# A helical minibinder against a flavin reductase-like protein

The surface this binder covers is a patch of short strands and loops, mixing aromatic, polar and charged side chains. It belongs to a flavin reductase-like domain-containing protein from Streptomyces tsukubensis, and the 71-residue binder meets it with two helices.

Target sequence: MGSGTGITAEFREVMSQWASGVAVVTTTGQDRRSYGFTASSFTVVSLEPATVLVCLDRTAECAPAFGRSQWLAVSILGAGQREVARRFARKGHDKFAETDIEPGRFGAPLVSGAIGTLECRTVRHLPVGDHMVLIAEVHAAGPCESAVASGEGPLVYHRRAFHALGLDVRAS

Starting binder: GDGDGDDSVEARLEDALENAASNYEAAIVWLRDSLKKADSDEARAEVIRQFNETVEFITKMLKEDLERALQ

A model of the two together, with the target as the first chain:
């Protein structure tokens, strides 16, 4: 029976072709516990002031924490960190127990080994449909202290699967 | 509704103070962890410099939040 081909299904299929990096977005809640989720809906909004956005499902377990916290961190994952990406994409609070983290300057935890980190002050929460858009100003940027990056470049998300970048070599 | 999310001057002042306290605590946690990991005098000096920048910024935020709360 049927279709499963409504606009939502078609939309998801088209968007699956939009390749992206993968980030883990984290915060510390009012209860002083760490919360986080895997995001591919992350982008630069402005360079001056340095501003990013991330999109968060309003029904996620972590949504209340991000709705109230002042700070979030973005850890851009390397190709060797797909298991971290999977862990933060599923429900459950054991994510941080199984993940090497470092404290951020403003309280949001950072994922060790990430190829880049941003520490951001959330300046706006915009509910849009089934998601919340978090707009945040960047106040610290850099690699994690441990510098245990994959060395293989970024983790990539495409067609609902994780990939590494291939080498693009131009012979001279 | 009323009561929750109270937008009084007193509520905004208290929110500013609570946020600042949390921010200073986080900065000290970061400082302790970073000094533990630092393995040279140069590394320690850099950690302290970054801590001072962080404290300066969160102090600026507190001042701005207090000013906004009084408007």
């Amino acid at each position: 029976m049927g279709s499963g081909t409504g606009i939502t299904a078609e939309f998801r299929e088209v968007m699956s072709q939009w390749a992206s990096g993968v980030a883990v977005v984290t915060t510390t809640g009012q209860d002083r516990r760490s919360y986080g989720f895997t995001a591919s809906s992350f982008t630069v909004v402005s360079l001056e002031p340095a501003t990013v956005l991330v999109c968060l499902d309003r029904t996620a377990e972590c949504a209340p924490a991000f709705g109230r916290s002042q700070w979030l961190a973005v850890s851009i994952l390397g190709a060797g960190q797909r298991e971290v990406a999977r862990r933060f994409a599923r429900k459950g609070h054991d994510k941080f127990a199984e993940t090497d983290i470092e404290p951020g300057r403003f309280g949001a935890p950072l994922v060790s080994g990430a190829i880049g980190t941003l520490e951001c002050r959330t300046v706006r929460h915009l509910p849009v449909g089934d998601h919340m858009v978090l707009i945040a100003e960047v106040h610290a940027a850099g690699p994690c202290e441990s510098a245990v990056a994959s060395g293989e470049g970024p983790l990539v998300y495409h067609r609902r699967a994780f990939h590494a970048l291939g080498l693009d070599v131009r012979a001279s | 509704g009323d009561g929750d999310g109270d937008d009084s001057v007193e509520a905004r002042l208290e929110d500013a103070l609570e946020n600042a306290a949390s921010n200073y605590e986080a900065a000290i946690v970061w400082l302790r962890d970073s000094l533990k990991k630092a393995d040279s005098d140069e590394a320690r000096a850099e950690v302290i410099r970054q801590f001072n920048e962080t404290v300066e910024f969160i102090t600026k935020m507190l001042k701005e939040d207090l000013e906004r709360a009084l408007q």

All structures and outcomes here are computed, and none has been tested experimentally. Each variant is built on the template, the best design so far. Mutations always refer to the binder.

## E25D, Q50K, T54E and M61Y

On helix 1, E25 forms a salt bridge with target R32. On helix 2, Q50, T54 and M61 rest against the target's R105, F106 and W71/R121, respectively. This variant is predicted to engage the target far less tightly than the template. No reliable pose emerges, so no single mutation can be blamed.

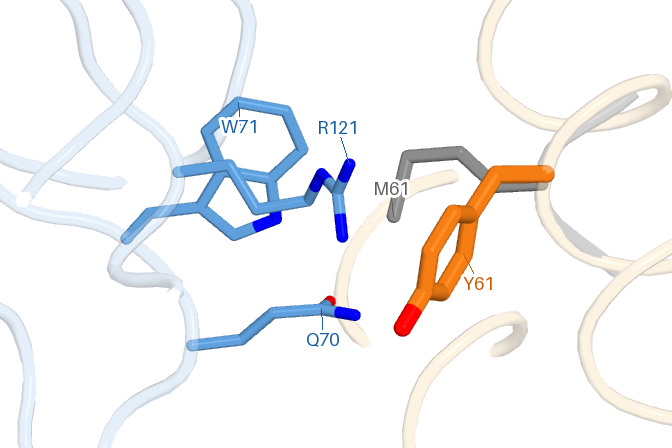
M61Y laid onto the template's pose near target Q70, W71 and R121, with the old side chain gray, the new one orange and target residues blue. In every panel, a dashed line is a polar contact in that particular model; the text follows the consensus of the predictions, so the two can differ.

## E25L, A26I, F57Y and M61E

Besides E25 and M61, this changes A26, beside target F106, and F57, against target W71, F106 and H139. The prediction is a large loss for binding. The binder cannot be placed with confidence; removing a salt bridge while putting charge beside W71 may contribute.

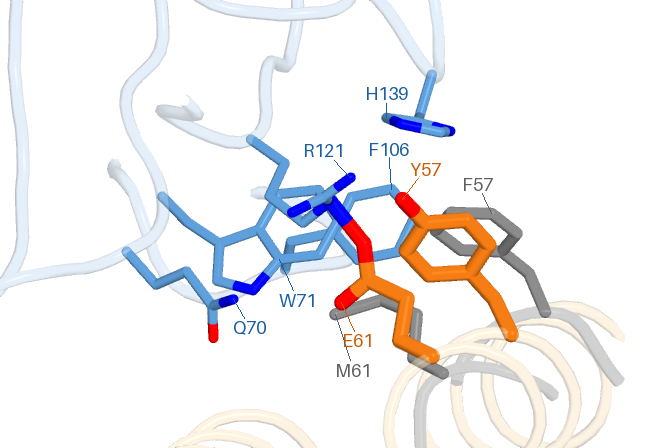
F57Y and M61E near target W71, F106, R121 and H139.

## N23D

N23, on helix 1, hydrogen-bonds to target Q70 and W71. We'd expect weaker binding than the template's. Aspartate keeps only the W71 bond, plausibly because it lacks asparagine's hydrogen-donating amide.

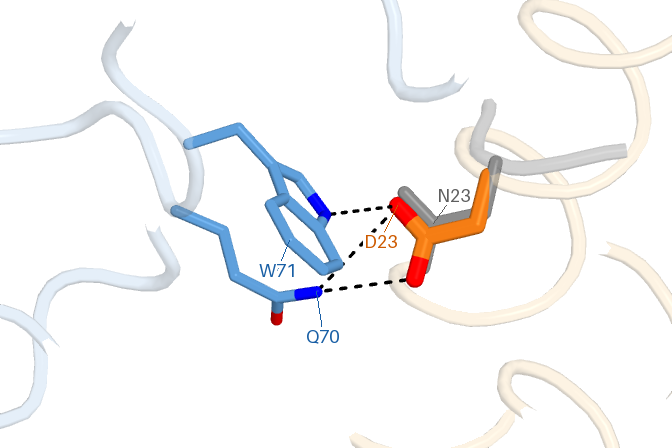
N23D near target Q70 and W71.

## W30L

W30, on helix 1, lies against the target loop region at G104 and R105. The binder bearing W30L is predicted to hold on far less tightly, and has no dependable pose. Leucine probably cannot replace the broad, flat ring covering that stretch.

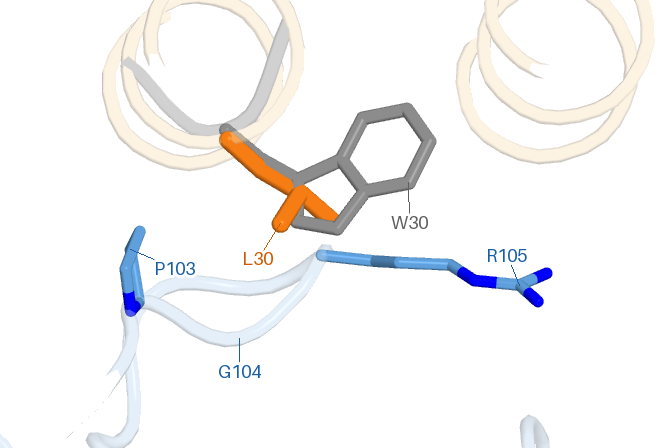
W30L laid onto the template's pose near target P103, G104 and R105.

## D4G, N23D, Q50E and F57V

D4 sits in a loop without steady target contact, while N23, Q50 and F57 touch the Q70/W71, R105 and W71/F106/H139 areas of the target. The set is a large predicted loss. Placement is uncertain, and N23D, already unfavorable alone, may explain only part of it.

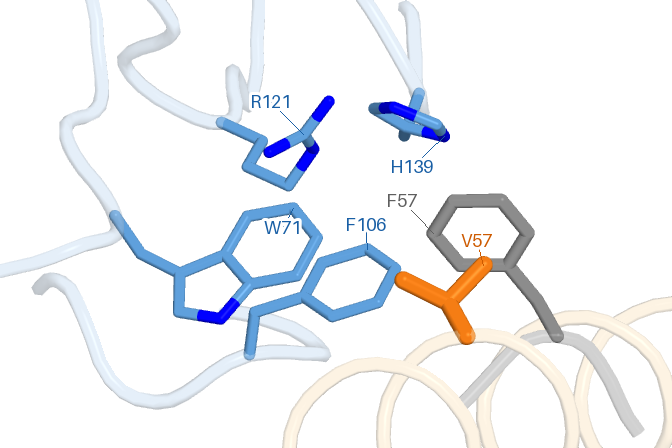
F57V near target W71, F106, R121 and H139.

## S22M, N23D, A26S and M61Y

S22, on helix 1, has no steady contact. N23 bonds to target Q70 and W71, A26 meets F106, and M61 meets W71 and R121. We'd expect stronger binding, and this variant becomes the template.

M22 reaches target T28, Q30 and R32, D23 bonds to W71, and S26 only grazes G104 through G107. Y61 lies against W71, R121 and H139, hydrogen-bonding to the last. Elsewhere, binder N19 bonds to Q30 and binder Q50 and E53 engage R105, while F57 leaves W71 and I58 leaves F106. The added coverage from M22 and Y61 may outweigh the cost of N23D, though neither is isolated.

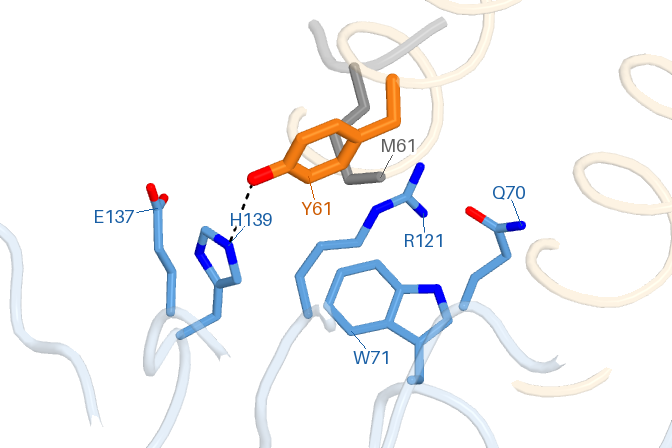
M61Y near target W71, R121, E137 and H139.

## N19A

N19, on helix 1, hydrogen-bonds to target Q30 and touches Q70. The variant is predicted to bind about as tightly as the template, which stays. Alanine just brushes Q70, and binder D65 loses a salt bridge with target R121, so these polar contacts seem dispensable here.

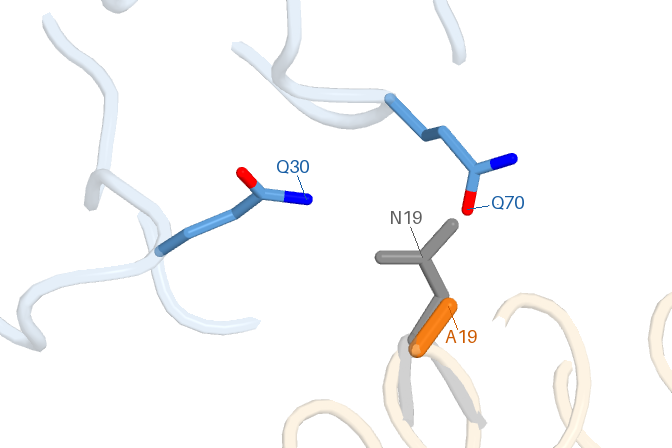
N19A near target Q30 and Q70.

## D23T, D33S and A43Q

D23 bonds to target W71, D33 on helix 1 touches P103, and A43 on helix 2 has no steady contact. Together they are a predicted gain, and all are carried forward.

T23 nestles against target W71 and F106, S33 skims P103, and Q43 makes no steady contact. Binder I58 regains F106, and binder D65 bonds to Q70. Threonine's methyl group likely suits these aromatic rings better than a carboxylate does.

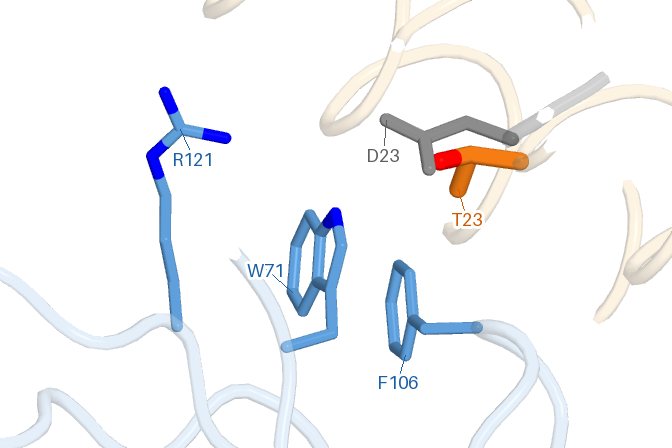
D23T near target W71, F106 and R121.

## N19S

N19 again starts bonded to target Q30 and touching Q70. We'd expect binding on par with the template's, so asparagine stays. Serine keeps the Q30 bond, but since alanine fares similarly, that bond probably adds little.

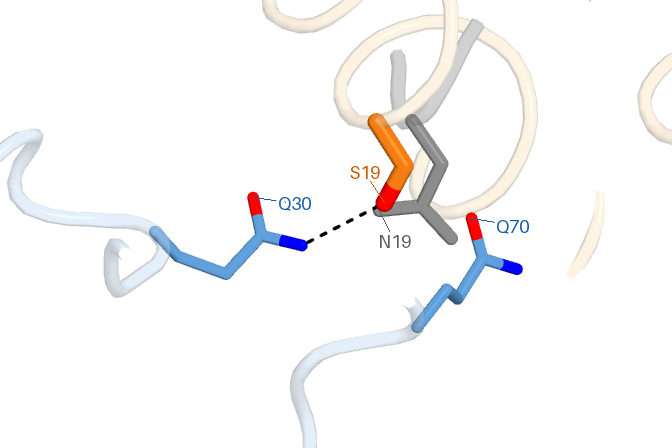
N19S near target Q30 and Q70.

## S33D

S33 makes only glancing contact with target P103. With aspartate restored, the binder is predicted to engage about as tightly, and the template stands. D33 touches P103 more fully, to no evident benefit. This points to D23T as the likelier source of the earlier gain, although A43Q is never tested separately.

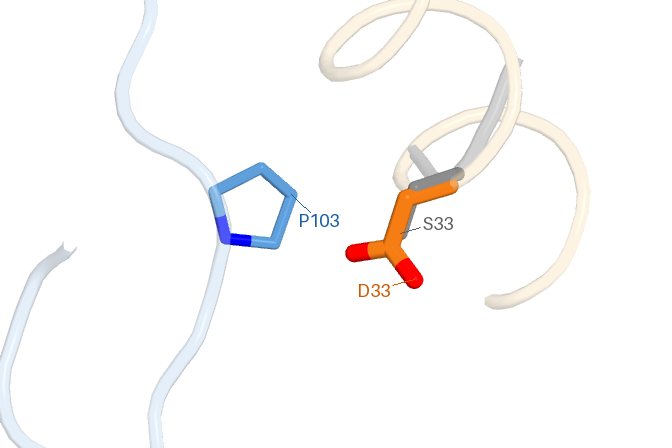
S33D beside target P103.

## N19T, T54Y and F57S

N19 contacts target Q30 and Q70, T54 contacts R105 and F106, and F57 contacts F106 and H139. This is a large predicted loss, with no trustworthy pose. Position 19 has tolerated substitution, so suspicion falls on helix 2: tyrosine may crowd F106, and serine removes nonpolar cover.

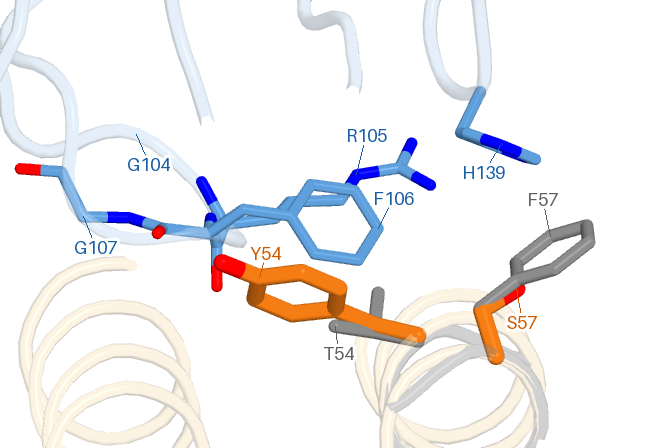
T54Y and F57S laid onto the template's pose near target R105, F106 and H139.

## E18R, A27L, K37R and E53D

On helix 1, E18 has no steady contact, A27 grazes target R105, and K37 grazes E102. On helix 2, E53 forms a salt bridge with R105. We'd expect weaker binding than the template's.

L27 gains contact with target R105 and binder S33 with P103, but R37 and D53 hold no steady contacts, and R18 approaches target R68. Repulsion between those arginines and the shorter acid's lost bridge are plausible costs.

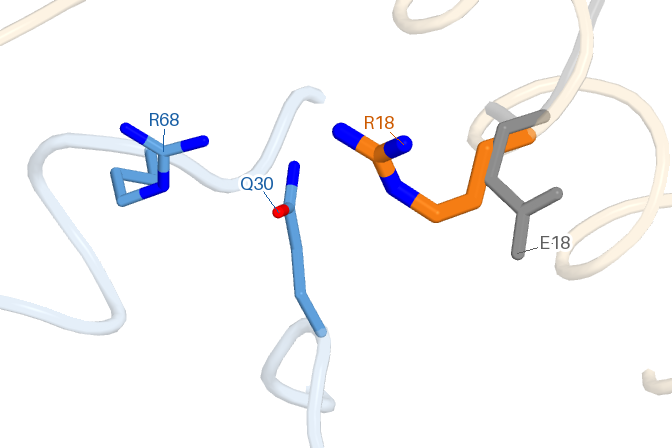
E18R near target Q30 and R68.

## M22L, E25T, K37R and E53D

M22 lightly touches target T28 through Q30 and R32, and K37 grazes E102. E25 and E53 bridge to R32 and R105. This binder is predicted to engage less tightly than the template. L22 brushes only G29 and R32, and the other new residues lack steady contacts. Losing both salt bridges is a likely cause.

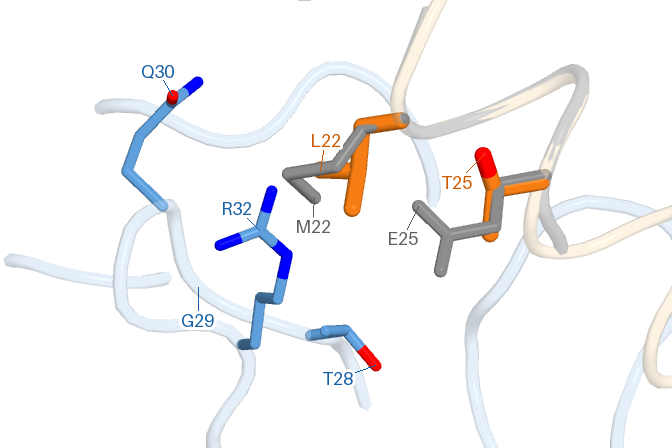
M22L and E25T near target T28, G29, Q30 and R32.

## A27G, K37R and Q50W

A27 and Q50 touch target R105, the former lightly, and K37 grazes E102. The prediction is a loss for binding. G27 still skims R105, W50 lies against it with a backbone hydrogen bond, and R37 has no steady partner. These contacts don't clearly explain the result; glycine may destabilize helix 1.

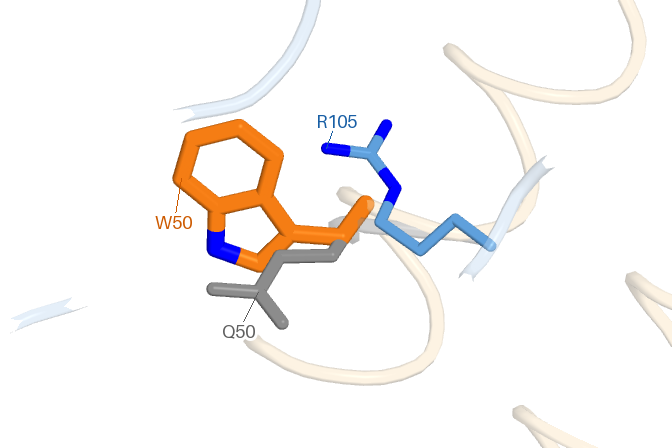
Q50W beside target R105.

## F57V

F57 rests against target F106 and H139. We'd expect stronger binding, and this variant becomes the template. Valine keeps both contacts, while binder Y61 gains a hydrogen bond to target E137. The smaller side chain may let Y61, one helical turn away, settle better. F57V earlier appeared in a much poorer variant with methionine at 61, so a group's result need not describe each member.

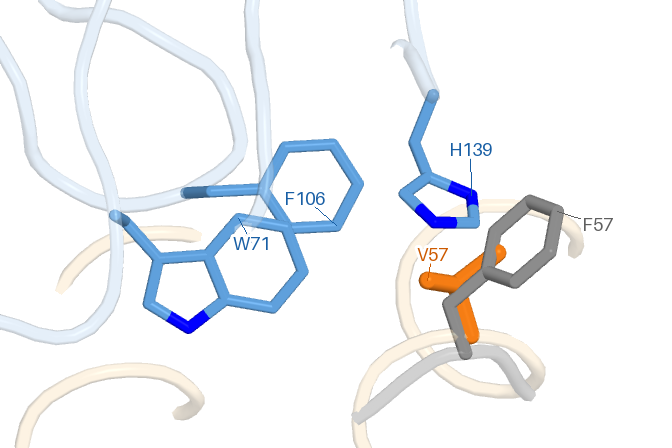
F57V near target W71, F106 and H139.

## W30D

W30 still covers target G104 and R105. The binder bearing W30D is predicted to engage far less tightly, and cannot be confidently placed. An acid might seem a natural partner for arginine, but this result and W30L both suggest that the large ring matters.

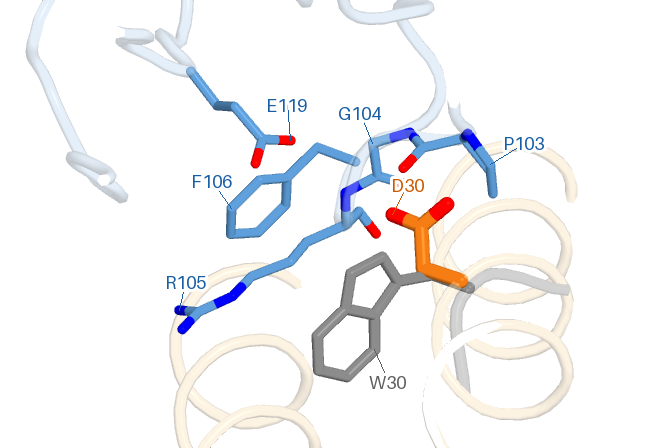
W30D laid onto the template's pose near target G104, R105 and E119.

## The resulting design

The best design carries S22M, N23T, A26S, D33S, A43Q, F57V and M61Y. It is predicted to bind far better than the start, with a confidently modelled interface.

Final binder: GDGDGDDSVEARLEDALENAAMTYESAIVWLRSSLKKADSDEQRAEVIRQFNETVEVITKYLKEDLERALQ

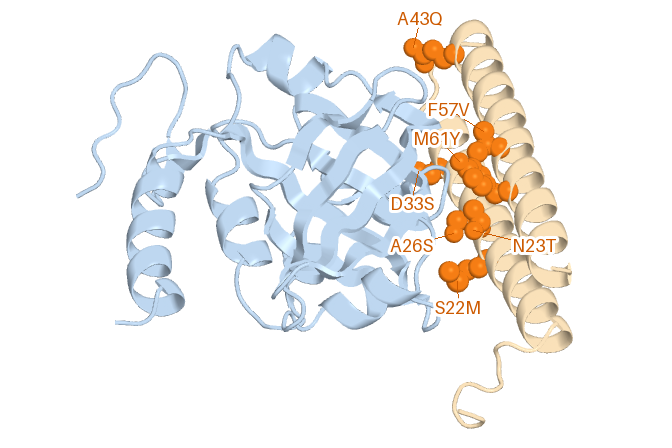
The final complex, with the target pale blue, the binder pale orange and side chains that differ from the start as orange spheres.

## What this target wants

The predictions favor close-fitting cover of the target's G104 to F106 stretch and W71. Binder position 30 needs tryptophan among the residues tried. Compact T23, T54, V57 and I58 surround target F106, with valine preferred over phenylalanine at 57. Tyrosine at 61 offers a ring for W71 and R121, and a hydroxyl suited to bonding with E137 and H139.

Around that center, the favored designs pair binder E25, E53 and D65 with target R32, R105 and R121, with M22 beside R32 and Q50 beside R105. Positions 19 and 33 tolerate the small changes tried alone.

The predictions argue against replacing W30, or swapping N23 for aspartate on its own. Less certainly, because these mutations came in groups, they discourage shortening E25 or E53, putting bulk at 54 or serine at 57, and placing positive charge near target R68.